Engineer: The site on this target, an HMA domain-containing protein from Pseudomonadota, mixes acidic side chains, hydrophobic ones and glycines that offer little but backbone. How does an antibody cover such a surface when burying polar groups costs them their bonds to water?

The target sequence is: MSAATVHTFQVEGMTCQHCVKAVTEAVKAVDASAEVKVQLSSGVVQVTSAQSDDALIIAIAEAGYGAGLA

The starting antibody Fv is: VH: QVQLVQSGAEVKKPGASVKVSCKASGYTFTLLPIHWVRQAPGQGLEWMGRIWPSNGSTKYAPRLQDRVTMTRDTSTSTVYMELSSLRSEDTAVYYCARIEYSGGWATLSLAYWGQGTTVTVSS VL: DVVMTQSPLSLPVTLGQPASISCKSSQSVLYGYTGNNLNWFQQRPGQSPRRLIYKASTRASGVPDRFSGSGSGTDFTLKISRVEAEDVGVYYCMQSYEYPLTFGQGTRLEIK

Predicted starting complex, target first:
Amino acid sequence: MSAATVHTFQVEGMTCQHCVKAVTEAVKAVDASAEVKVQLSSGVVQVTSAQSDDALIIAIAEAGYGAGLA
Amino acid sequence: QVQLVQSGAEVKKPGASVKVSCKASGYTFTLLPIHWVRQAPGQGLEWMGRIWPSNGSTKYAPRLQDRVTMTRDTSTSTVYMELSSLRSEDTAVYYCARIEYSGGWATLSLAYWGQGTTVTVSS
Amino acid sequence: DVVMTQSPLSLPVTLGQPASISCKSSQSVLYGYTGNNLNWFQQRPGQSPRRLIYKASTRASGVPDRFSGSGSGTDFTLKISRVEAEDVGVYYCMQSYEYPLTFGQGTRLEIK
């Protein structure tokens, strides 16, 4: 039913490419088909997914990176 | 208002198991992980693990991972912590706690705490 | 595991005077350009822990402004500008940088 949309999040603690992989894996654990784009310098993460903002934010936070809408 | 209400005090013998419950209210139960922290008499706080109620996914402290099991019942908005092979050093107050999520922001900060459940292990 | 070390472990303070508690982590808990993953809790006698400070310096809702947090990286401080009788209890720092979450050993604040 729901179409995938682009979500834009602010994410804390992403200092390197290892962090990018961890955040991407956390998102994909919630939605394996999600597309994740990370702007490491700003901490902005764009997720294309049919999942809710809440579900995606909390998944990123569970990986240890504070998160919210940008 | 977020509330975490725990089950009552337990007295157990060494070698037994204990199962402590934590009933959540005031928010959507399945959205947020519940953590467990214990405190031995006169001692500090020890993180035990956490559970996601939506899918039952758990993460346990390495020191306890072979003895602790966390589960949930979404129909009653309740999480459970079970500790097996009890020893006298497991005598403690056991707390459930919820992470921060407000204003659209989530952090690993234990913002809400249950009232605690005293578990006494004695022969 | 990240080890959190508090000092002092016992802190007798005269009513109305300032108090200061140190917390040191075995590795940095600062993420890049953003906040420190360092929390402070108060536990009054017979009560559950209560969050005072998160992100090293942000006061939780309902916490009096006489409580303040500072520091970055590995060295953090909780200050009480004027100790009141209700401040008696044990204070804990906690890192939320990585699992397992770990606490300092606690600082017992008492009125002398």
């Amino acid at each position: 039913m729901s179409a995938a949309t682009v979500h834009t999040f602010q994410v804390e603690g992403m200092t390197c490419q290892h962090c990018v992989k961890a955040v991407t894996e956390a998102v994909k654990a919630v939605d394996a088909s999600a597309e994740v784009k990370v702007q490491l310098s700003s901490g902005v993460v764009q997720v294309t997914s049919a999942q809710s903002d809440d579900a995606l934010i909390i998944a990123i936070a569970e990986a240890g990176y504070g998160a919210g809408l940008a | 208002q977020v509330q975490l209400v725990q089950s009552g005090a337990e007295v157990k013998k060494p070698g037994a198991s204990v199962k402590v419950s934590c009933k959540a209210s005031g928010y959507t139960f399945t959205l947020l992980p519940i953590h467990w922290v214990r405190q031995a008499p006169g001692q500090g706080l020890e993180w035990m693990g956490r559970i996601w109620p939506s899918n039952g996914s758990t993460k346990y402290a390495p020191r306890l991972q072979d003895r602790v099991t966390m589960t949930r019942d979404t129909s009653t908005s309740t999480v459970y912590m079970e500790l097996s092979s009890l020893r006298s050093e497991d005598t403690a107050v056991y707390y459930c706690a919820r992470i921060e999520y407000s204003g659209g922001w989530a952090t690993l900060s234990l913002a809400y705490w249950g009232q605690g459940t005293t578990v006494t292990v004695s022969s | 595991d990240v080890v959190m070390t508090q000092s002092p472990l016992s802190l007798p303070v005269t009513l109305g005077q300032p108090a200061s508690i140190s917390c040191k982590s075995s590795q940095s808990v600062l993420y890049g350009y953003t906040g420190n993953n360092l929390n402070w809790f108060q536990q009054r006698p017979g009560q559950s822990p209560r969050r005072l400070i998160y992100k090293a310096s942000t006061r939780a809702s309902g916490v009096p402004d006489r409580f303040s947090g500072s520091g970055s990286g590995t060295d953090f401080t909780l200050k009480i500008s004027r100790v009141e009788a209700e401040d008696v209890g044990v204070y804990y720092c906690m890192q939320s940088y990585e699992y397992p979450l770990t606490f300092g050993q606690g600082t017992r604040l008492e009125i002398k």

Analyst: We can compare substitutions one at a time, each against the running best. The structures and binding outcomes all come from computation, with nothing measured at the bench. Residues are numbered sequentially along each chain, without an antibody numbering scheme.

Engineer: What does VH L31F, in CDR-H1, do?

Analyst: It gives a poorer predicted binder. The leucine rests against D54 and I58 on a target helix, whereas the phenylalanine cannot be placed reliably. A rigid ring may fit there less easily, although it is also hydrophobic.

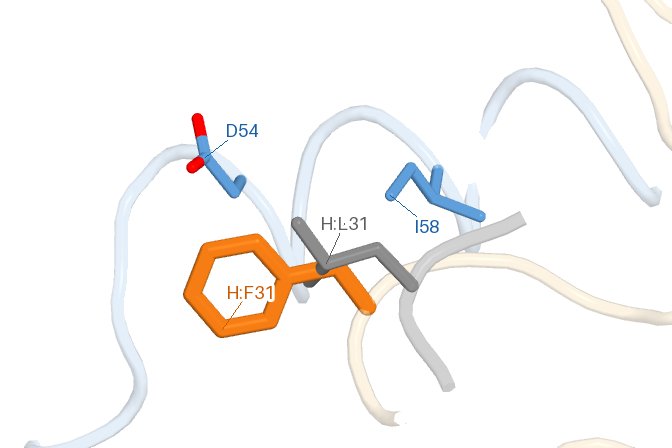
VH L31F beside target D54 and I58, with the old side chain gray, the new one orange and target residues blue, as in all close-ups. Dashes in these pictures mark polar contacts in a single prediction; only those that persist from model to model count as bonds in the text.

Engineer: And VH W105M, in CDR-H3?

Analyst: Predicted binding is reduced. The tryptophan spreads across target Q10, E12, G66, A67 and G68, while the methionine's position is uncertain. Glycines leave a flat surface that suits a broad ring, and a thin, flexible chain probably covers it less well.

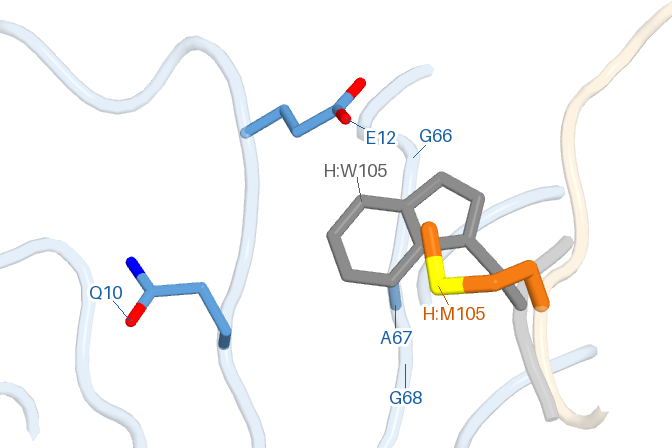
VH W105M with target Q10, E12, G66, A67 and G68.

Engineer: How does the neighbouring substitution, VH A106V, fare?

Analyst: It is a large predicted loss. The alanine's backbone hydrogen-bonds to the backbone of target A67, in a strand, and no dependable arrangement emerges for valine. Such a bond draws the chains close, so a branched side chain may lack room.

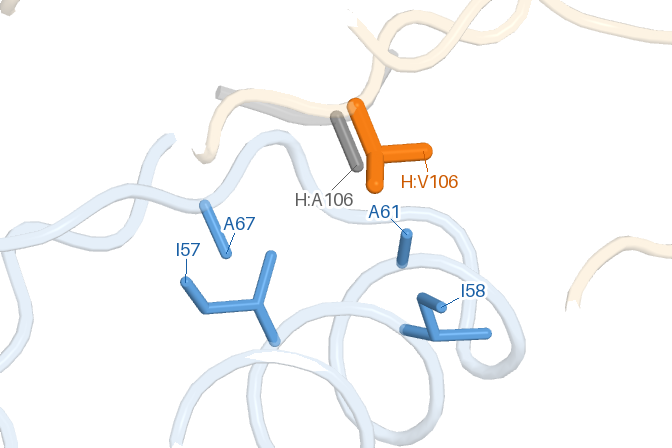
VH A106V with target I57, I58, A61 and A67.

Engineer: What about VH W105V?

Analyst: This mutant is a much poorer predicted binder, so the start remains the running best. Valine has no trustworthy placement on the patch around target G66 that tryptophan covers. It fares worse than methionine, which suggests that reach and area matter here beyond simple hydrophobicity.

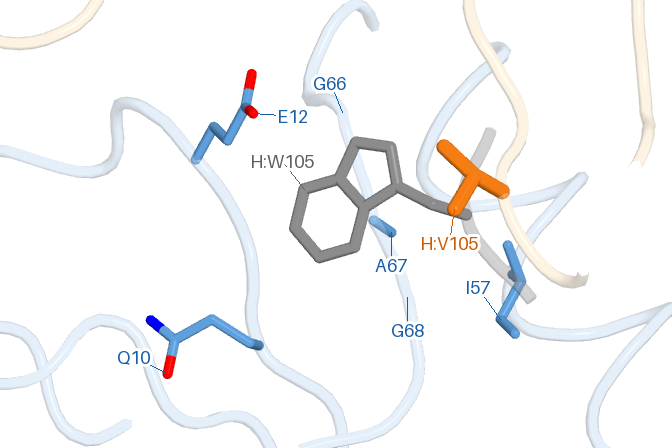
VH W105V with target Q10, E12, I57, G66, A67 and G68.

Engineer: In CDR-L2, what comes of VL K55H?

Analyst: It is predicted to be damaging. The lysine forms a salt bridge with E12 in a target loop, and the histidine's contacts are uncertain. Being shorter and mostly uncharged at neutral pH, histidine is probably a poor partner for that carboxylate.

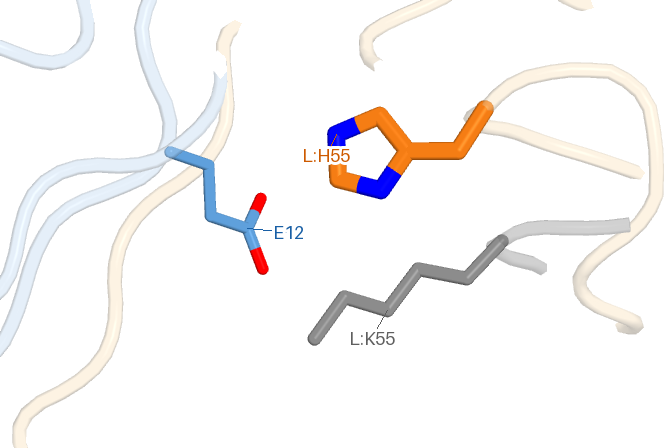
VL K55H with target E12.

Engineer: What happens with VL Y31R, in CDR-L1?

Analyst: Predicted binding is improved, and this mutant becomes the running best. The tyrosine lies against target G13 and Y65. Arginine still leans on Y65, but also hydrogen-bonds to it and to the backbone of target G64. A long side chain tipped with hydrogen-bond donors seems well suited to this loop's accessible oxygens.

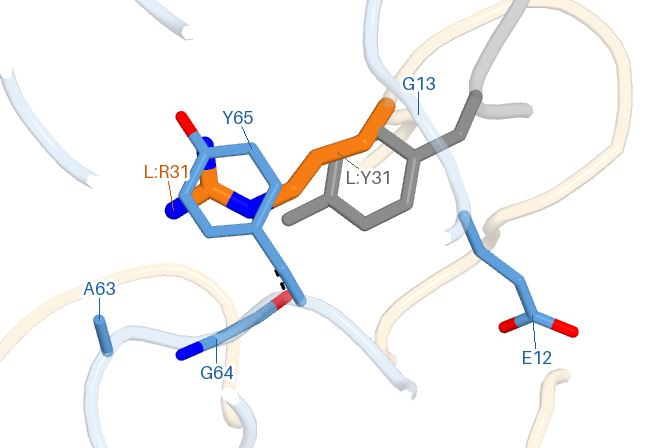
VL Y31R with target E12, G13, A63, G64 and Y65.

Engineer: On that background, what does VH L31R do?

Analyst: It brings a predicted loss. Arginine adds a salt bridge with target D54 but gives up leucine's contact with I58. Elsewhere, target E62 loses its contacts with VH P33 and VH I99, and the hydrogen bond from VL Y99 to its backbone. The new charge pair apparently does not repay those losses, and leucine stays.

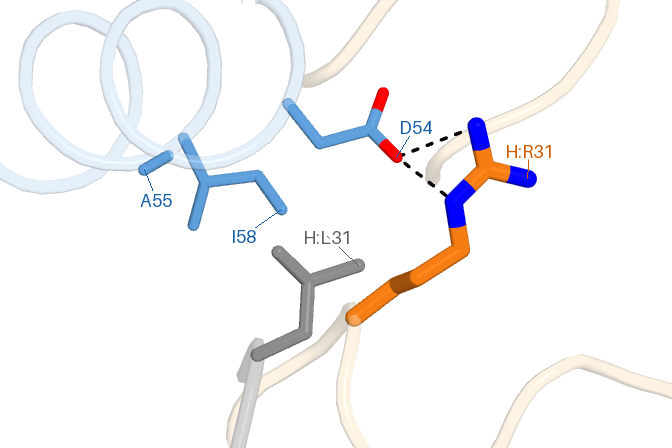
VH L31R with target D54, A55 and I58.

Engineer: And one position along CDR-H1, VH L32F?

Analyst: That is a large predicted gain, carried forward in the running best. Both residues touch target I58, and the ring may cover it more fully. VH L31 also picks up target A55, and VH L108 picks up G64. However, VH P33 and VH A106 leave I58, and VH R50 loses its salt bridge with target E62, so the contacts alone do not explain the size of the gain.

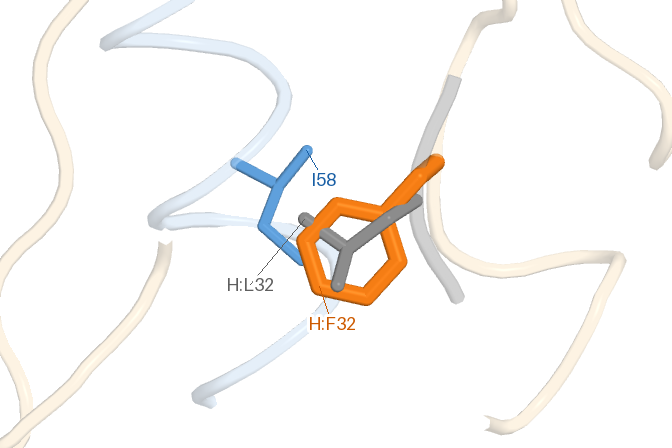
VH L32F with target I58.

Engineer: What is the effect of VL G35T, in CDR-L1?

Analyst: Predicted binding is essentially unchanged. Glycine makes no lasting contact with the target, while threonine reaches target E12. That added touch seems to be worth little, and the running best keeps glycine.

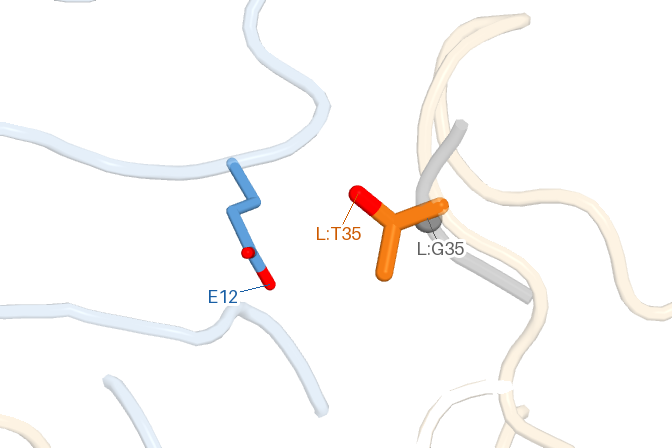
VL G35T with target E12.

Engineer: How about VH W52R, in CDR-H2?

Analyst: The mutant is a better predicted binder and takes over as the running best. Tryptophan contacts target V30, I58, A59 and E62, of which arginine keeps only V30, so the contacts do not account for the improvement. A positive charge may suit this acidic surface, but no salt bridge appears for the arginine.

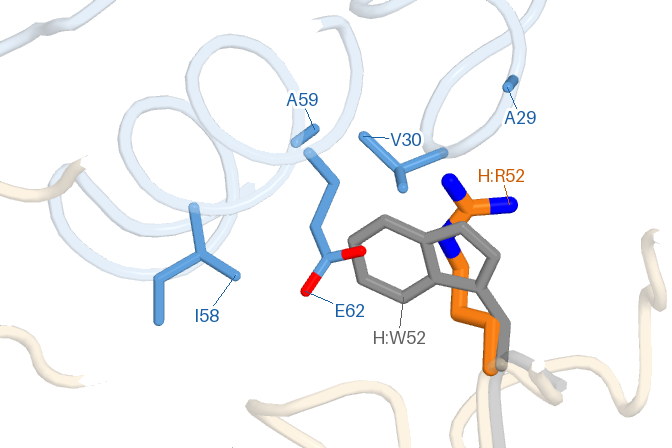
VH W52R with target A29, V30, I58, A59 and E62.

Engineer: What follows from VH I99V, in CDR-H3?

Analyst: Predicted binding is sharply reduced. Isoleucine sits against target E62, which valine, one carbon smaller, only grazes. VH L108 also loses target G64, although VL R31 gains contact with G13 and VL N37 gains a hydrogen bond to the G64 backbone. Close packing around E62 may help seat the whole interface.

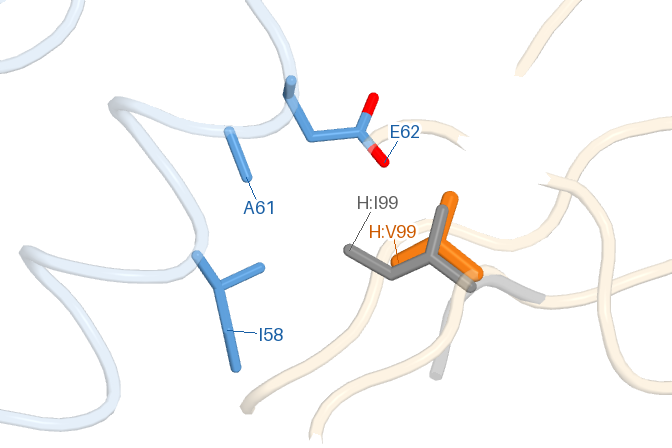
VH I99V with target I58, A61 and E62.

Engineer: How does VH A106V behave in the present running best?

Analyst: Again it is predicted to be highly damaging. Alanine still makes its backbone hydrogen bond with target A67, and valine's placement is still unresolved. The same result on both backgrounds points to a local problem of fit.

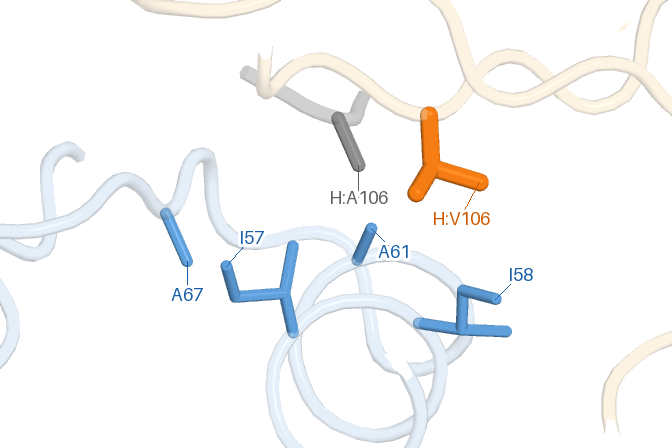
VH A106V with target I57, I58, A61 and A67.

Engineer: In CDR-L3, what does VL S96K do?

Analyst: It makes a far poorer predicted binder. Serine and lysine alike only brush target G64, but in the mutant VH L108 loses contact with that glycine and VL R31 loses its hydrogen bond to the G64 backbone. The longer, charged chain probably disturbs its neighbours while adding little itself.

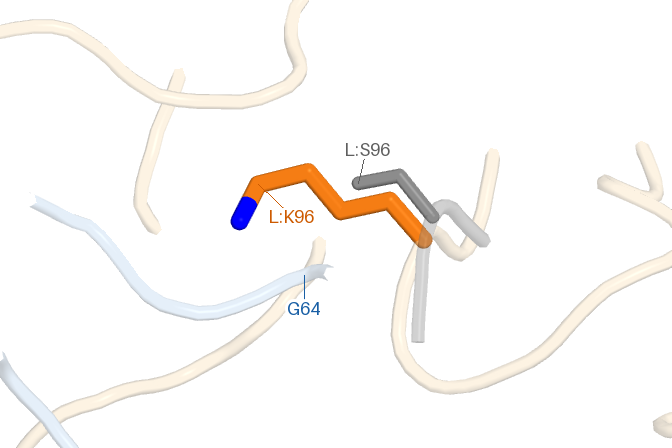
VL S96K with target G64.

Engineer: And VH H35K, in CDR-H1?

Analyst: The predicted loss is large. Histidine's hydrogen bond to target E62 becomes a salt bridge, but VH I99 loses contact with E62 and VL Y99 no longer bonds to its backbone. This glutamate seems to need a precisely fitted surround more than an opposite charge.

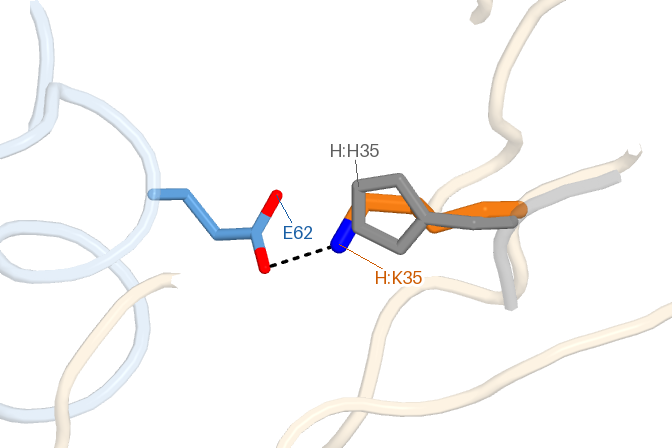
VH H35K with target E62.

Engineer: Where does VH Y101L, in CDR-H3, come out?

Analyst: It is predicted to be tolerated, with no clear advantage, so tyrosine stays. Tyrosine hydrogen-bonds to target D54 and lies along D54, I57 and I58, whereas leucine merely touches D54. The contacts do not show why this costs so little; perhaps the hydrogen bond is hardly better than one to water.

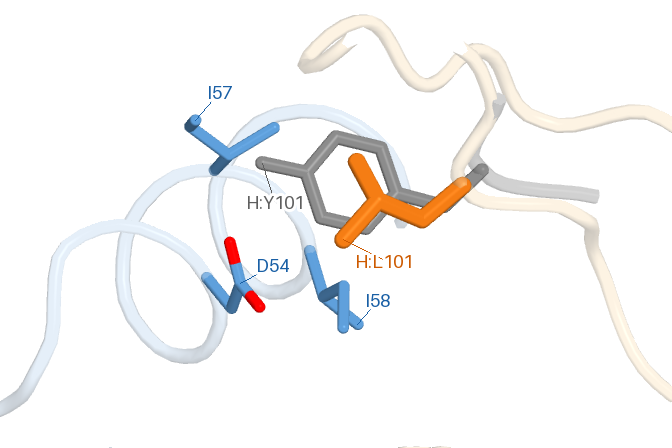
VH Y101L with target D54, I57 and I58.

Engineer: What about VH A106S?

Analyst: Predicted binding stays about level, and alanine is retained. Serine preserves the backbone hydrogen bond with target A67. Taken with valine, this suggests that the position accepts a small side chain, polar or not, but has little room for branching.

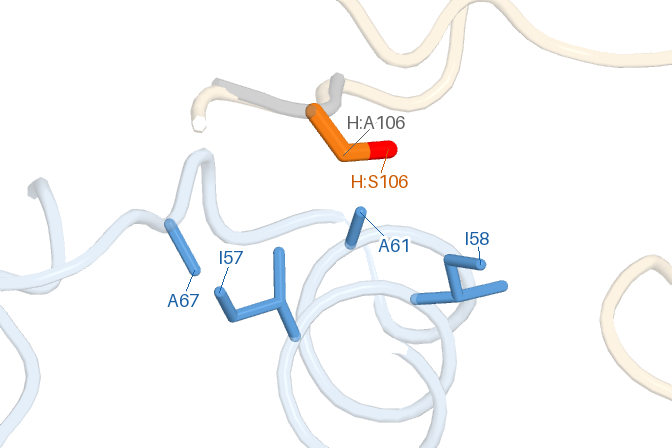
VH A106S with target I57, I58, A61 and A67.

Engineer: Which design ranks highest overall?

Analyst: The one carrying VL Y31R, VH L32F and VH W52R. It is a far better predicted binder than the start, and its interface is modelled with confidence.

Its sequence is: VH: QVQLVQSGAEVKKPGASVKVSCKASGYTFTLFPIHWVRQAPGQGLEWMGRIRPSNGSTKYAPRLQDRVTMTRDTSTSTVYMELSSLRSEDTAVYYCARIEYSGGWATLSLAYWGQGTTVTVSS VL: DVVMTQSPLSLPVTLGQPASISCKSSQSVLRGYTGNNLNWFQQRPGQSPRRLIYKASTRASGVPDRFSGSGSGTDFTLKISRVEAEDVGVYYCMQSYEYPLTFGQGTRLEIK

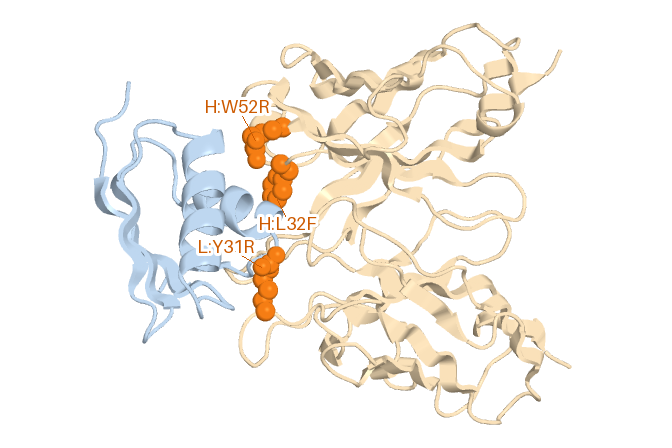
The whole final complex, with the target pale blue, the binder pale orange and the side chains that differ from the start as orange spheres.

Engineer: So what does this target want from a binder?

Analyst: Along the target strand at A67, the predictions favor a broad aromatic at VH 105 and a small residue at VH 106 that allows backbone pairing. At the target loops, they favor lysine at VL 55 for E12 and arginine at VL 31 to hydrogen-bond with G64 and Y65. On the helices, they prefer leucine at VH 31, phenylalanine at VH 32 against I58, and arginine at VH 52 beside V30. Target E62 is best served by the hydrogen bonds of VH H35 and VL Y99, with VH I99 packed against it. VH 101 and VL 35 show some latitude.

They disfavor shrinking VH 105 or VH 99, branching at VH 106, and lysine at VL 96. They also weigh against adding a salt bridge at the expense of the packing and hydrogen bonds around target E62.